# Recognition of GrdX by a nanobody

The target is the GrdX protein of Proteiniborus sp. DW1, or possibly one domain of it: MEKVIITNNPLIKEKFASTYEVELYHKDYLGVLETVRDKIHLGHELLSHPLAGSIKPNETPYRTILISKNKKQLDMKSLTIIESAIETTKKFIANRPTPDWKDIALFDFQTVDLSLIENVLSNLI

The binder starts as this nanobody: EVQLVESGGGLVQPGGSLRLSCAASGRTSGIRLMGWFRQAPGQEREFVALIRIRSGSTDYSDSAKGRFTISRDNAKNTVYLQMNSLKPEDTGVYFCAAIYLNYDGDVYWGQGTQVTVSS

A model of the two together, with the target as the first chain:
């Protein structure tokens, strides 16, 4: 199945642009989720979960999500999961906004995000 | 569990209008989205419109934009689809969907209501 990587993490573009179609967006975490929701309405389906179990959506500024390249009719499971993820993210941000991290921490979050999507990609093969 | 009952389908001439209703009953408190889908003979079920219960925000398919309006009545747990400027291409069975936002992505469907736009 052909895949597209949706991300706001420049490290993902650097690592994977030669191997996968990578769409880099200059948006926050919630903006990445909303971009993926728009893709799902166009007929793409989720190939990875939009939230990571290991990191809260209000802690990290970075998120990378894998979707199908091929378009079909709206996938209701994908829509339900992305809407749930958006609602959860809004709840966490409303409770505690993402900290104003220093550059070293921002790079660490980029690296964690990279490792998470590497694990997803290795399990899909 | 939730039950969805669609109504308001029928036969209409091109350029006409119909208003579909979807009444939800049972365990309705967990529903976060409701929407409309349609299926023509020999085709896959396609998205038409949805409404988010809490915010009231909506999304439409390209074919529905400008002609169809989804709305709801919170007091009755009822969602409506106002369909204007109907075309023969709009013919099909219209299904209501109720979406509980959970990790597993549960979706419930109604039985459908027939809309026929005859030229």
């Amino acid at each position: 199945m052909e895949k597209v990587i949706i991300t706001n993490n420049p490290l993902i573009k650097e690592k994977f642009a030669s191997t996968y179609e990578v769409e880099l967006y200059h948006k926050d975490y919630l903006g990445v989720l909303e971009t993926v929701r728009d893709k799902i309405h166009l007929g793409h389906e989720l190939l990875s979960h939009p939230l990571a179990g290991s990191i809260k959506p209000n802690e990290t500024p970075y998120r990378t999500i894998l979707i199908s390249k091929n378009k079909k009719q709206l996938d209701m499971k994908s829509l339900t999961i992305i809407e749930s993820a958006i609602e959860t993210t809004k709840k966490f941000i409303a409770n505690r906004p993402t900290p104003d991290w220093k550059d070293i921490a921002l790079f660490d979050f980029q690296t964690v995000d990279l490792s998470l999507i590497e694990n997803v990609l290795s399990n899909l093969i | 569990e939730v039950q969805l009952v669609e109504s308001g389908g029928g036969l209409v001439q091109p350029g006409g209008s119909l208003r579909l209703s979807c009444a939800a009953s049972g365990r309705t408190s967990g529903i976060r989205l409701m929407g409309w889908f349609r299926q023509a003979p020999g085709q896959e079920r396609e998205f038409v419109a949805l409404i988010r219960i809490r915010s009231g925000s909506t999304d439409y398919s390209d074919s529905a934009k400008g002609r169809f309006t989804i709305s709801r009545d919170n007091a009755k747990n009822t969602v409506y689809l106002q369909m204007n400027s109907l075309k023969p291409e709009d013919t099909g069975v219209y299904f209501c969907a109720a979406i509980y936002l959970n990790y597993d992505g549960d979706v419930y469907w109604g039985q459908g209501t027939q809309v026929t736009v005859s030229s």

Numbering is sequential along each chain and follows no antibody scheme. The site on GrdX is mostly helical. It offers nonpolar side chains (Leu74, Met76, Leu79, Ile81), polar ones (His41, His49, Gln73, Thr80, Ser84), acids (Glu83, Glu87) and bases (Arg37, Lys77, Lys90).

All structures and effects on binding described here are computed, not measured. Each candidate is made from, and compared with, the best design so far, called the template.

## 1. R32Y and R52N

Replacing these CDR1 and CDR2 arginines is expected to hurt. The nanobody loses positive charge, but neither it nor the starting design can be placed reliably on GrdX, so no contact explains the result.

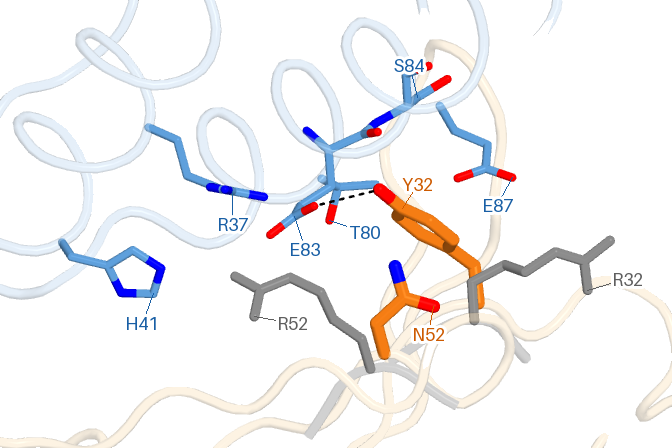
R32Y and R52N, with old side chains in gray, new ones in orange, and target residues, including Arg37, His41, Glu83 and Glu87, in blue. In every panel, a dashed line is a polar contact in that particular model; the discussion ignores those that don't recur across predictions.

## 2. R52S

With serine alone replacing binder Arg52, the predicted effect is negative. The binding mode remains unresolved, though the result suggests that arginine's length or charge is useful here.

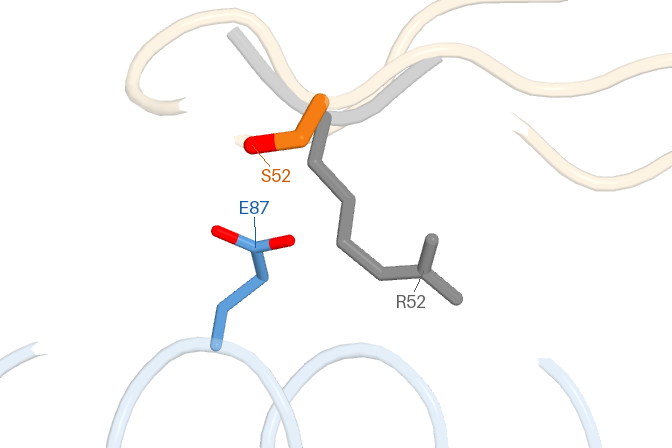
R52S near target Glu87, with the old binder superimposed on the new pose.

## 3. S29F and Y103D

This pair, in CDR1 and CDR3, is predicted to be beneficial and becomes the template. A defined complex now emerges, yet neither Phe29 nor Asp103 contacts the target consistently. The gain is unexplained by their contacts and cannot be assigned to either mutation.

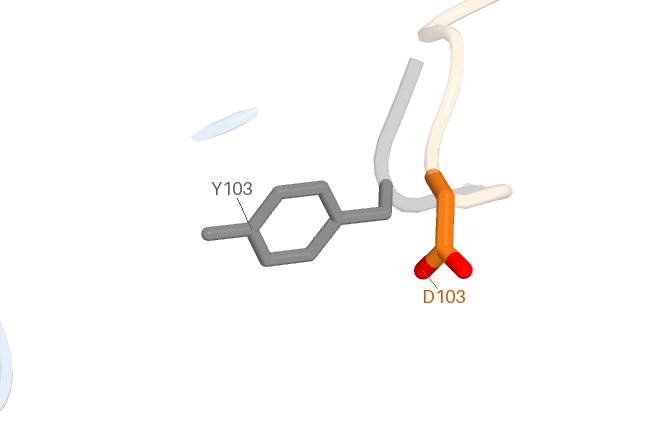
Y103D, with the old binder superimposed on the new pose and no target residue near enough to draw.

## 4. L33Q

Glutamine at this CDR1 position is predicted to weaken binding greatly. The template's Leu33 rests against target Glu83, whereas the candidate has no dependable placement. Glutamate has a nonpolar stem beneath its charge, which leucine probably covers better than an amide can.

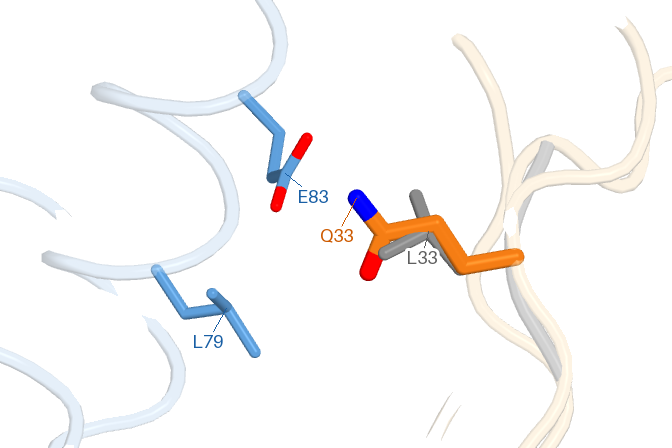
L33Q beside target Leu79 and Glu83, with the candidate overlaid on the template's pose.

## 5. L101N

This CDR3 mutation is predicted to be highly damaging. Binder Leu101 lies against Thr80, Glu83, Ser84 and Glu87, on successive turns of a target helix. With the polar asparagine the complex becomes uncertain, suggesting that this patch needs a hydrophobic partner despite its polar side chains.

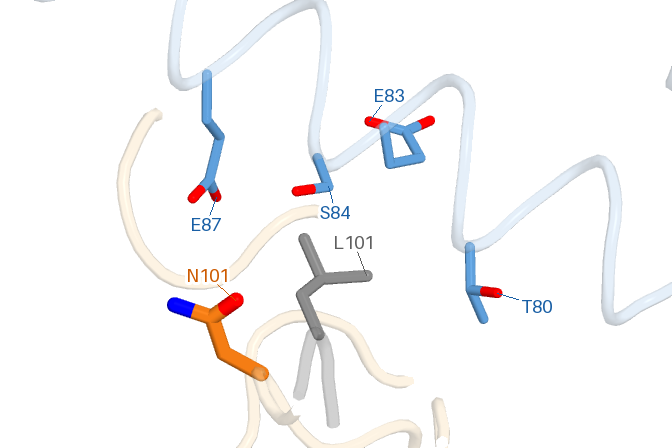
L101N overlaid on the template's pose, with target Thr80, Glu83, Ser84 and Glu87.

## 6. R54S and L101V

Together these mutations are expected to hurt badly. Arg54, in CDR2, has no persistent target partner in this template, while Leu101 sits on the helix; the candidate finds no clear orientation. Valine is hydrophobic but may be too short, although R54S could share the blame.

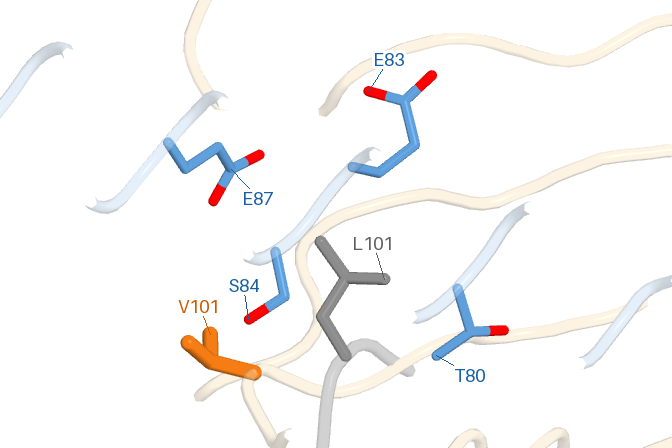
L101V among target Thr80, Glu83, Ser84 and Glu87.

## 7. N102G

Glycine at this CDR3 position is predicted to strengthen binding greatly, and it is carried forward. Asn102 makes no lasting contact with GrdX, but the Gly102 backbone hydrogen-bonds to target Thr80, including main chain to main chain. Binder Asp103 also gains a hydrogen bond to target His49. Removing the side chain probably lets the loop bend closer to the helix.

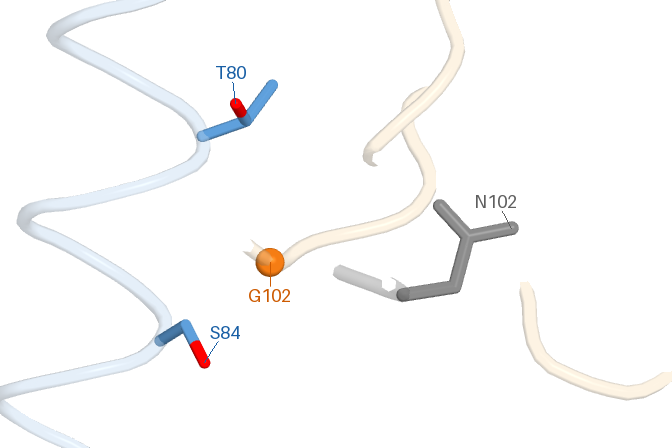
N102G near target Thr80 and Ser84, with the old binder superimposed on the new pose.

## 8. R32K, L50F and G105N

The predicted effect of this combination is strongly negative. In the template, Arg32 forms a salt bridge with target Glu87, Leu50 of CDR2 leans on target His41, and Gly105 of CDR3 grazes target Lys77 and Thr80. The candidate cannot be positioned with confidence. Added bulk at 50 or 105, or shorter reach at 32, could be responsible.

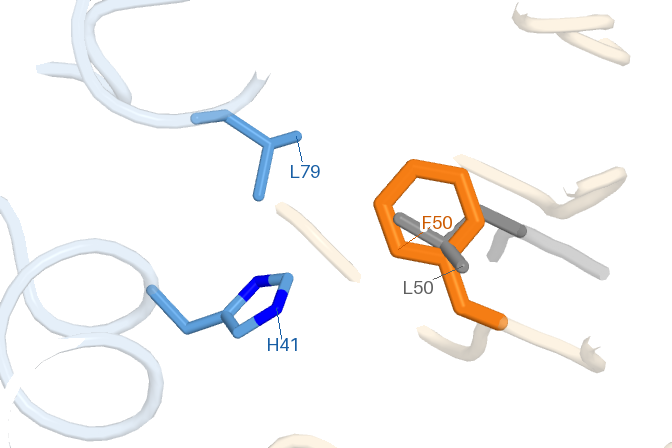
L50F beside target His41 and Leu79.

## 9. L101T and G102V

Changing these neighbors is predicted to be severely deleterious. The template's Leu101 packing and Gly102 hydrogen bonding give way to an ill-defined complex. Threonine offers less nonpolar surface, and valine may restrict the backbone's approach to target Thr80, but their effects are not separated.

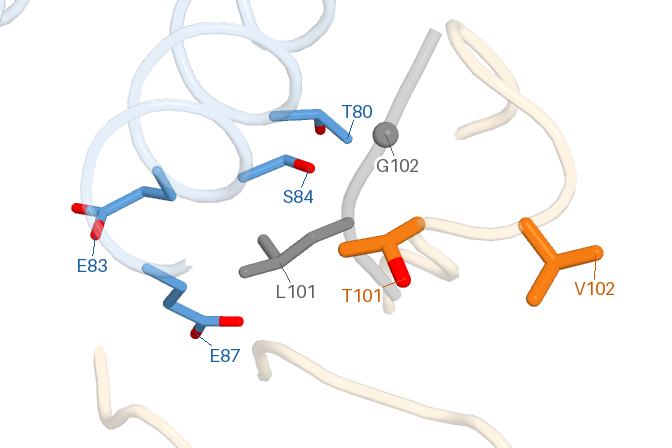
L101T and G102V with target Thr80, Glu83, Ser84 and Glu87.

## 10. S55D, Y100F and D106E

These mutations are predicted to be advantageous as a set, and all enter the template. In CDR2, Asp55 brushes target Lys90, whereas serine had no regular partner. In CDR3, Phe100 skims target Thr80 as tyrosine did, and residue 106 stays unengaged. Attraction to Lys90 may contribute, but such small contact changes do not establish a cause.

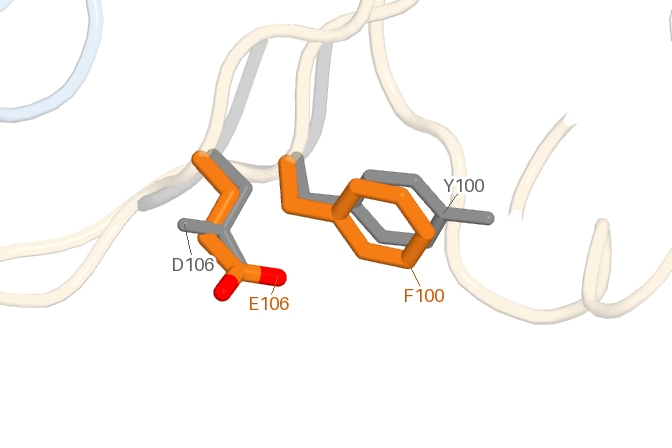
Y100F and D106E, with no target residue close enough to show.

## 11. I31T and R32K

This CDR1 pair is predicted to weaken binding sharply. Residue 31 has no stable target contact in either form. Lys32 loses arginine's salt bridge to target Glu87, and binder Leu101 also parts from that glutamate. Arginine's longer side chain and broad guanidinium group may help hold this region together.

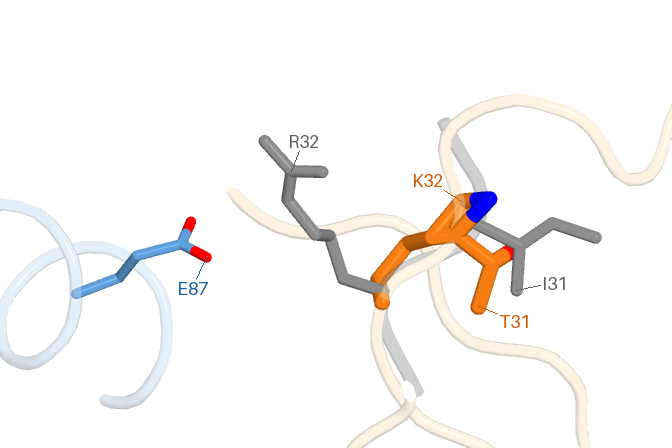
I31T and R32K near target Glu87.

## 12. I31T, R32K and R54I

The same pair joined by R54I is expected to hurt, though less severely. Thr31 remains unengaged, and this time Lys32 keeps the bridge to target Glu87. The current template's Arg54 also pairs with Glu87, but isoleucine only glances off it, and binder Leu101 again loses contact there. A lysine bridge alone seems insufficient.

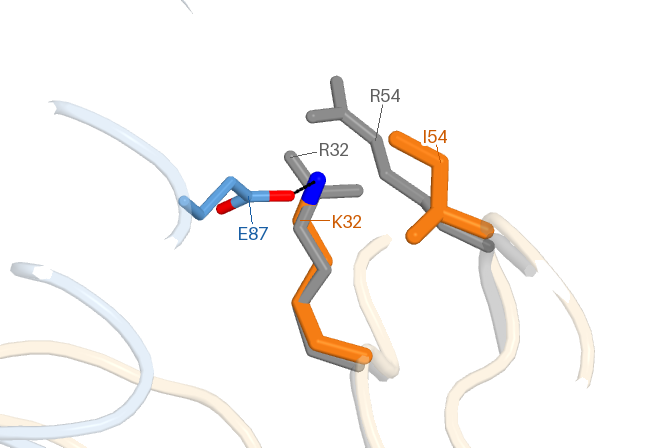
R32K and R54I around target Glu87.

## 13. L33I, L101P and G102V

This candidate's mutations are predicted to be very damaging. In the template, Leu33 covers target Leu79 and Glu83, while Leu101 and Gly102 hold the helix around target Thr80. No trustworthy arrangement survives. Proline and valine plausibly constrain CDR3, and isoleucine's different branching may add to the cost.

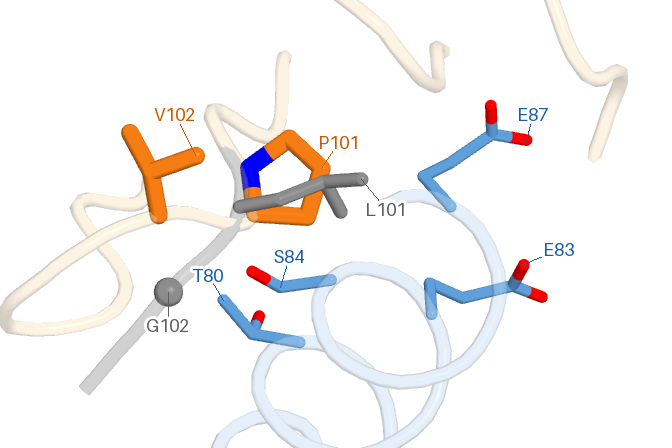
L101P and G102V with target Thr80, Glu83, Ser84 and Glu87.

## 14. R32K and T58A

Here the predicted effect is negative. Residue 58, in CDR2, has no consistent target contact before or after. Lys32 retains the salt bridge to target Glu87, but binder Arg54 loses its own, and Leu101 no longer lies against that residue. New packing between binder Leu50 and target Leu79 apparently does not compensate. The recurring losses at Glu87 implicate R32K, although it is never tested alone.

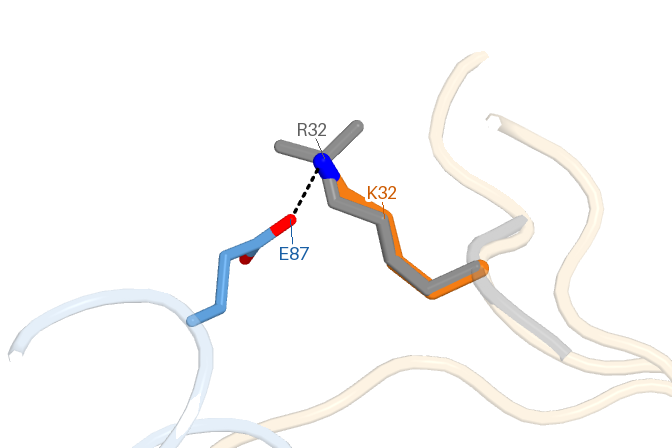
R32K beside target Glu87.

## 15. D104W and G105L

Enlarging these CDR3 residues is expected to hurt considerably. The template's Asp104 has no fixed target partner, and Gly105 only just reaches target Thr80, yet the candidate's placement becomes unreliable. Lost contacts explain little; crowding or an altered loop shape is a possible cause.

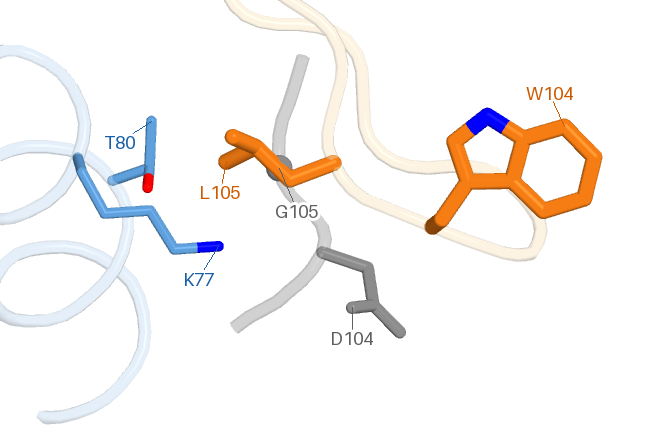
D104W and G105L overlaid on the template's pose, near target Lys77 and Thr80.

## 16. R32K, L33F and R54I

The combination is predicted to be strongly deleterious. It replaces the arginines that pair with target Glu87 and puts a bulky ring where Leu33 meets target Leu79 and Glu83. No convincing complex results, perhaps because both charge pairing and fit suffer.

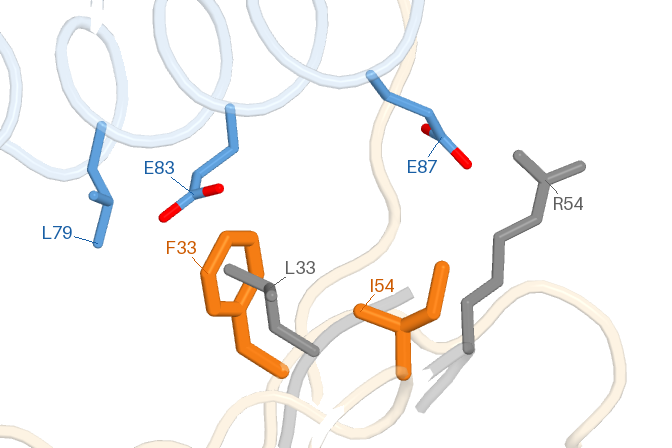
L33F and R54I with target Leu79, Glu83 and Glu87.

## The resulting design

Candidate 10 is the best overall, with this sequence: EVQLVESGGGLVQPGGSLRLSCAASGRTFGIRLMGWFRQAPGQEREFVALIRIRDGSTDYSDSAKGRFTISRDNAKNTVYLQMNSLKPEDTGVYFCAAIFLGDDGEVYWGQGTQVTVSS

It carries S29F, S55D, Y100F, N102G, Y103D and D106E. Its interface is modelled with confidence, and it is predicted to bind far better than the starting nanobody.

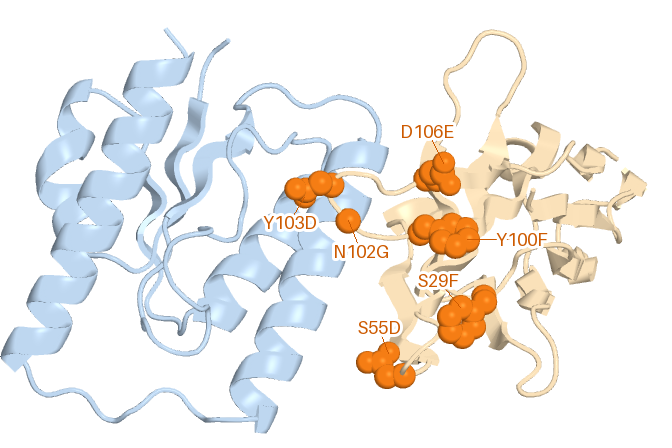
The final complex, with GrdX in pale blue, the nanobody in pale orange, and side chains that differ from the start as orange spheres.

## What GrdX wants from a binder

The predictions favor a CDR3 that lies close to the target helix: leucine at 101 against Thr80, Glu83, Ser84 and Glu87, and glycine at 102 for backbone hydrogen bonding to Thr80. Binder Asp103 adds hydrogen bonds to target His49 and Lys77.

They also favor leucine at 33, over target Leu79 and Glu83, and arginines facing the target's acids, with 32 and 54 at Glu87 and 52 at Glu83. Charge matching is imperfect, since binder Arg52 is near target Arg37 and binder Asp59 near target Glu83. Binder Phe37, Phe47, Ile99 and Val107 cover the target patch formed by His41, Leu74 and Met76, though no mutation tests them.

The predictions disfavor polar replacements for binder Leu33 or Leu101 and the loss of Arg52. On the less certain evidence of combined mutations, they also disfavor reshaping those leucines, lysine at 32, an uncharged residue at 54, and added bulk at 50, 102, 104 or 105.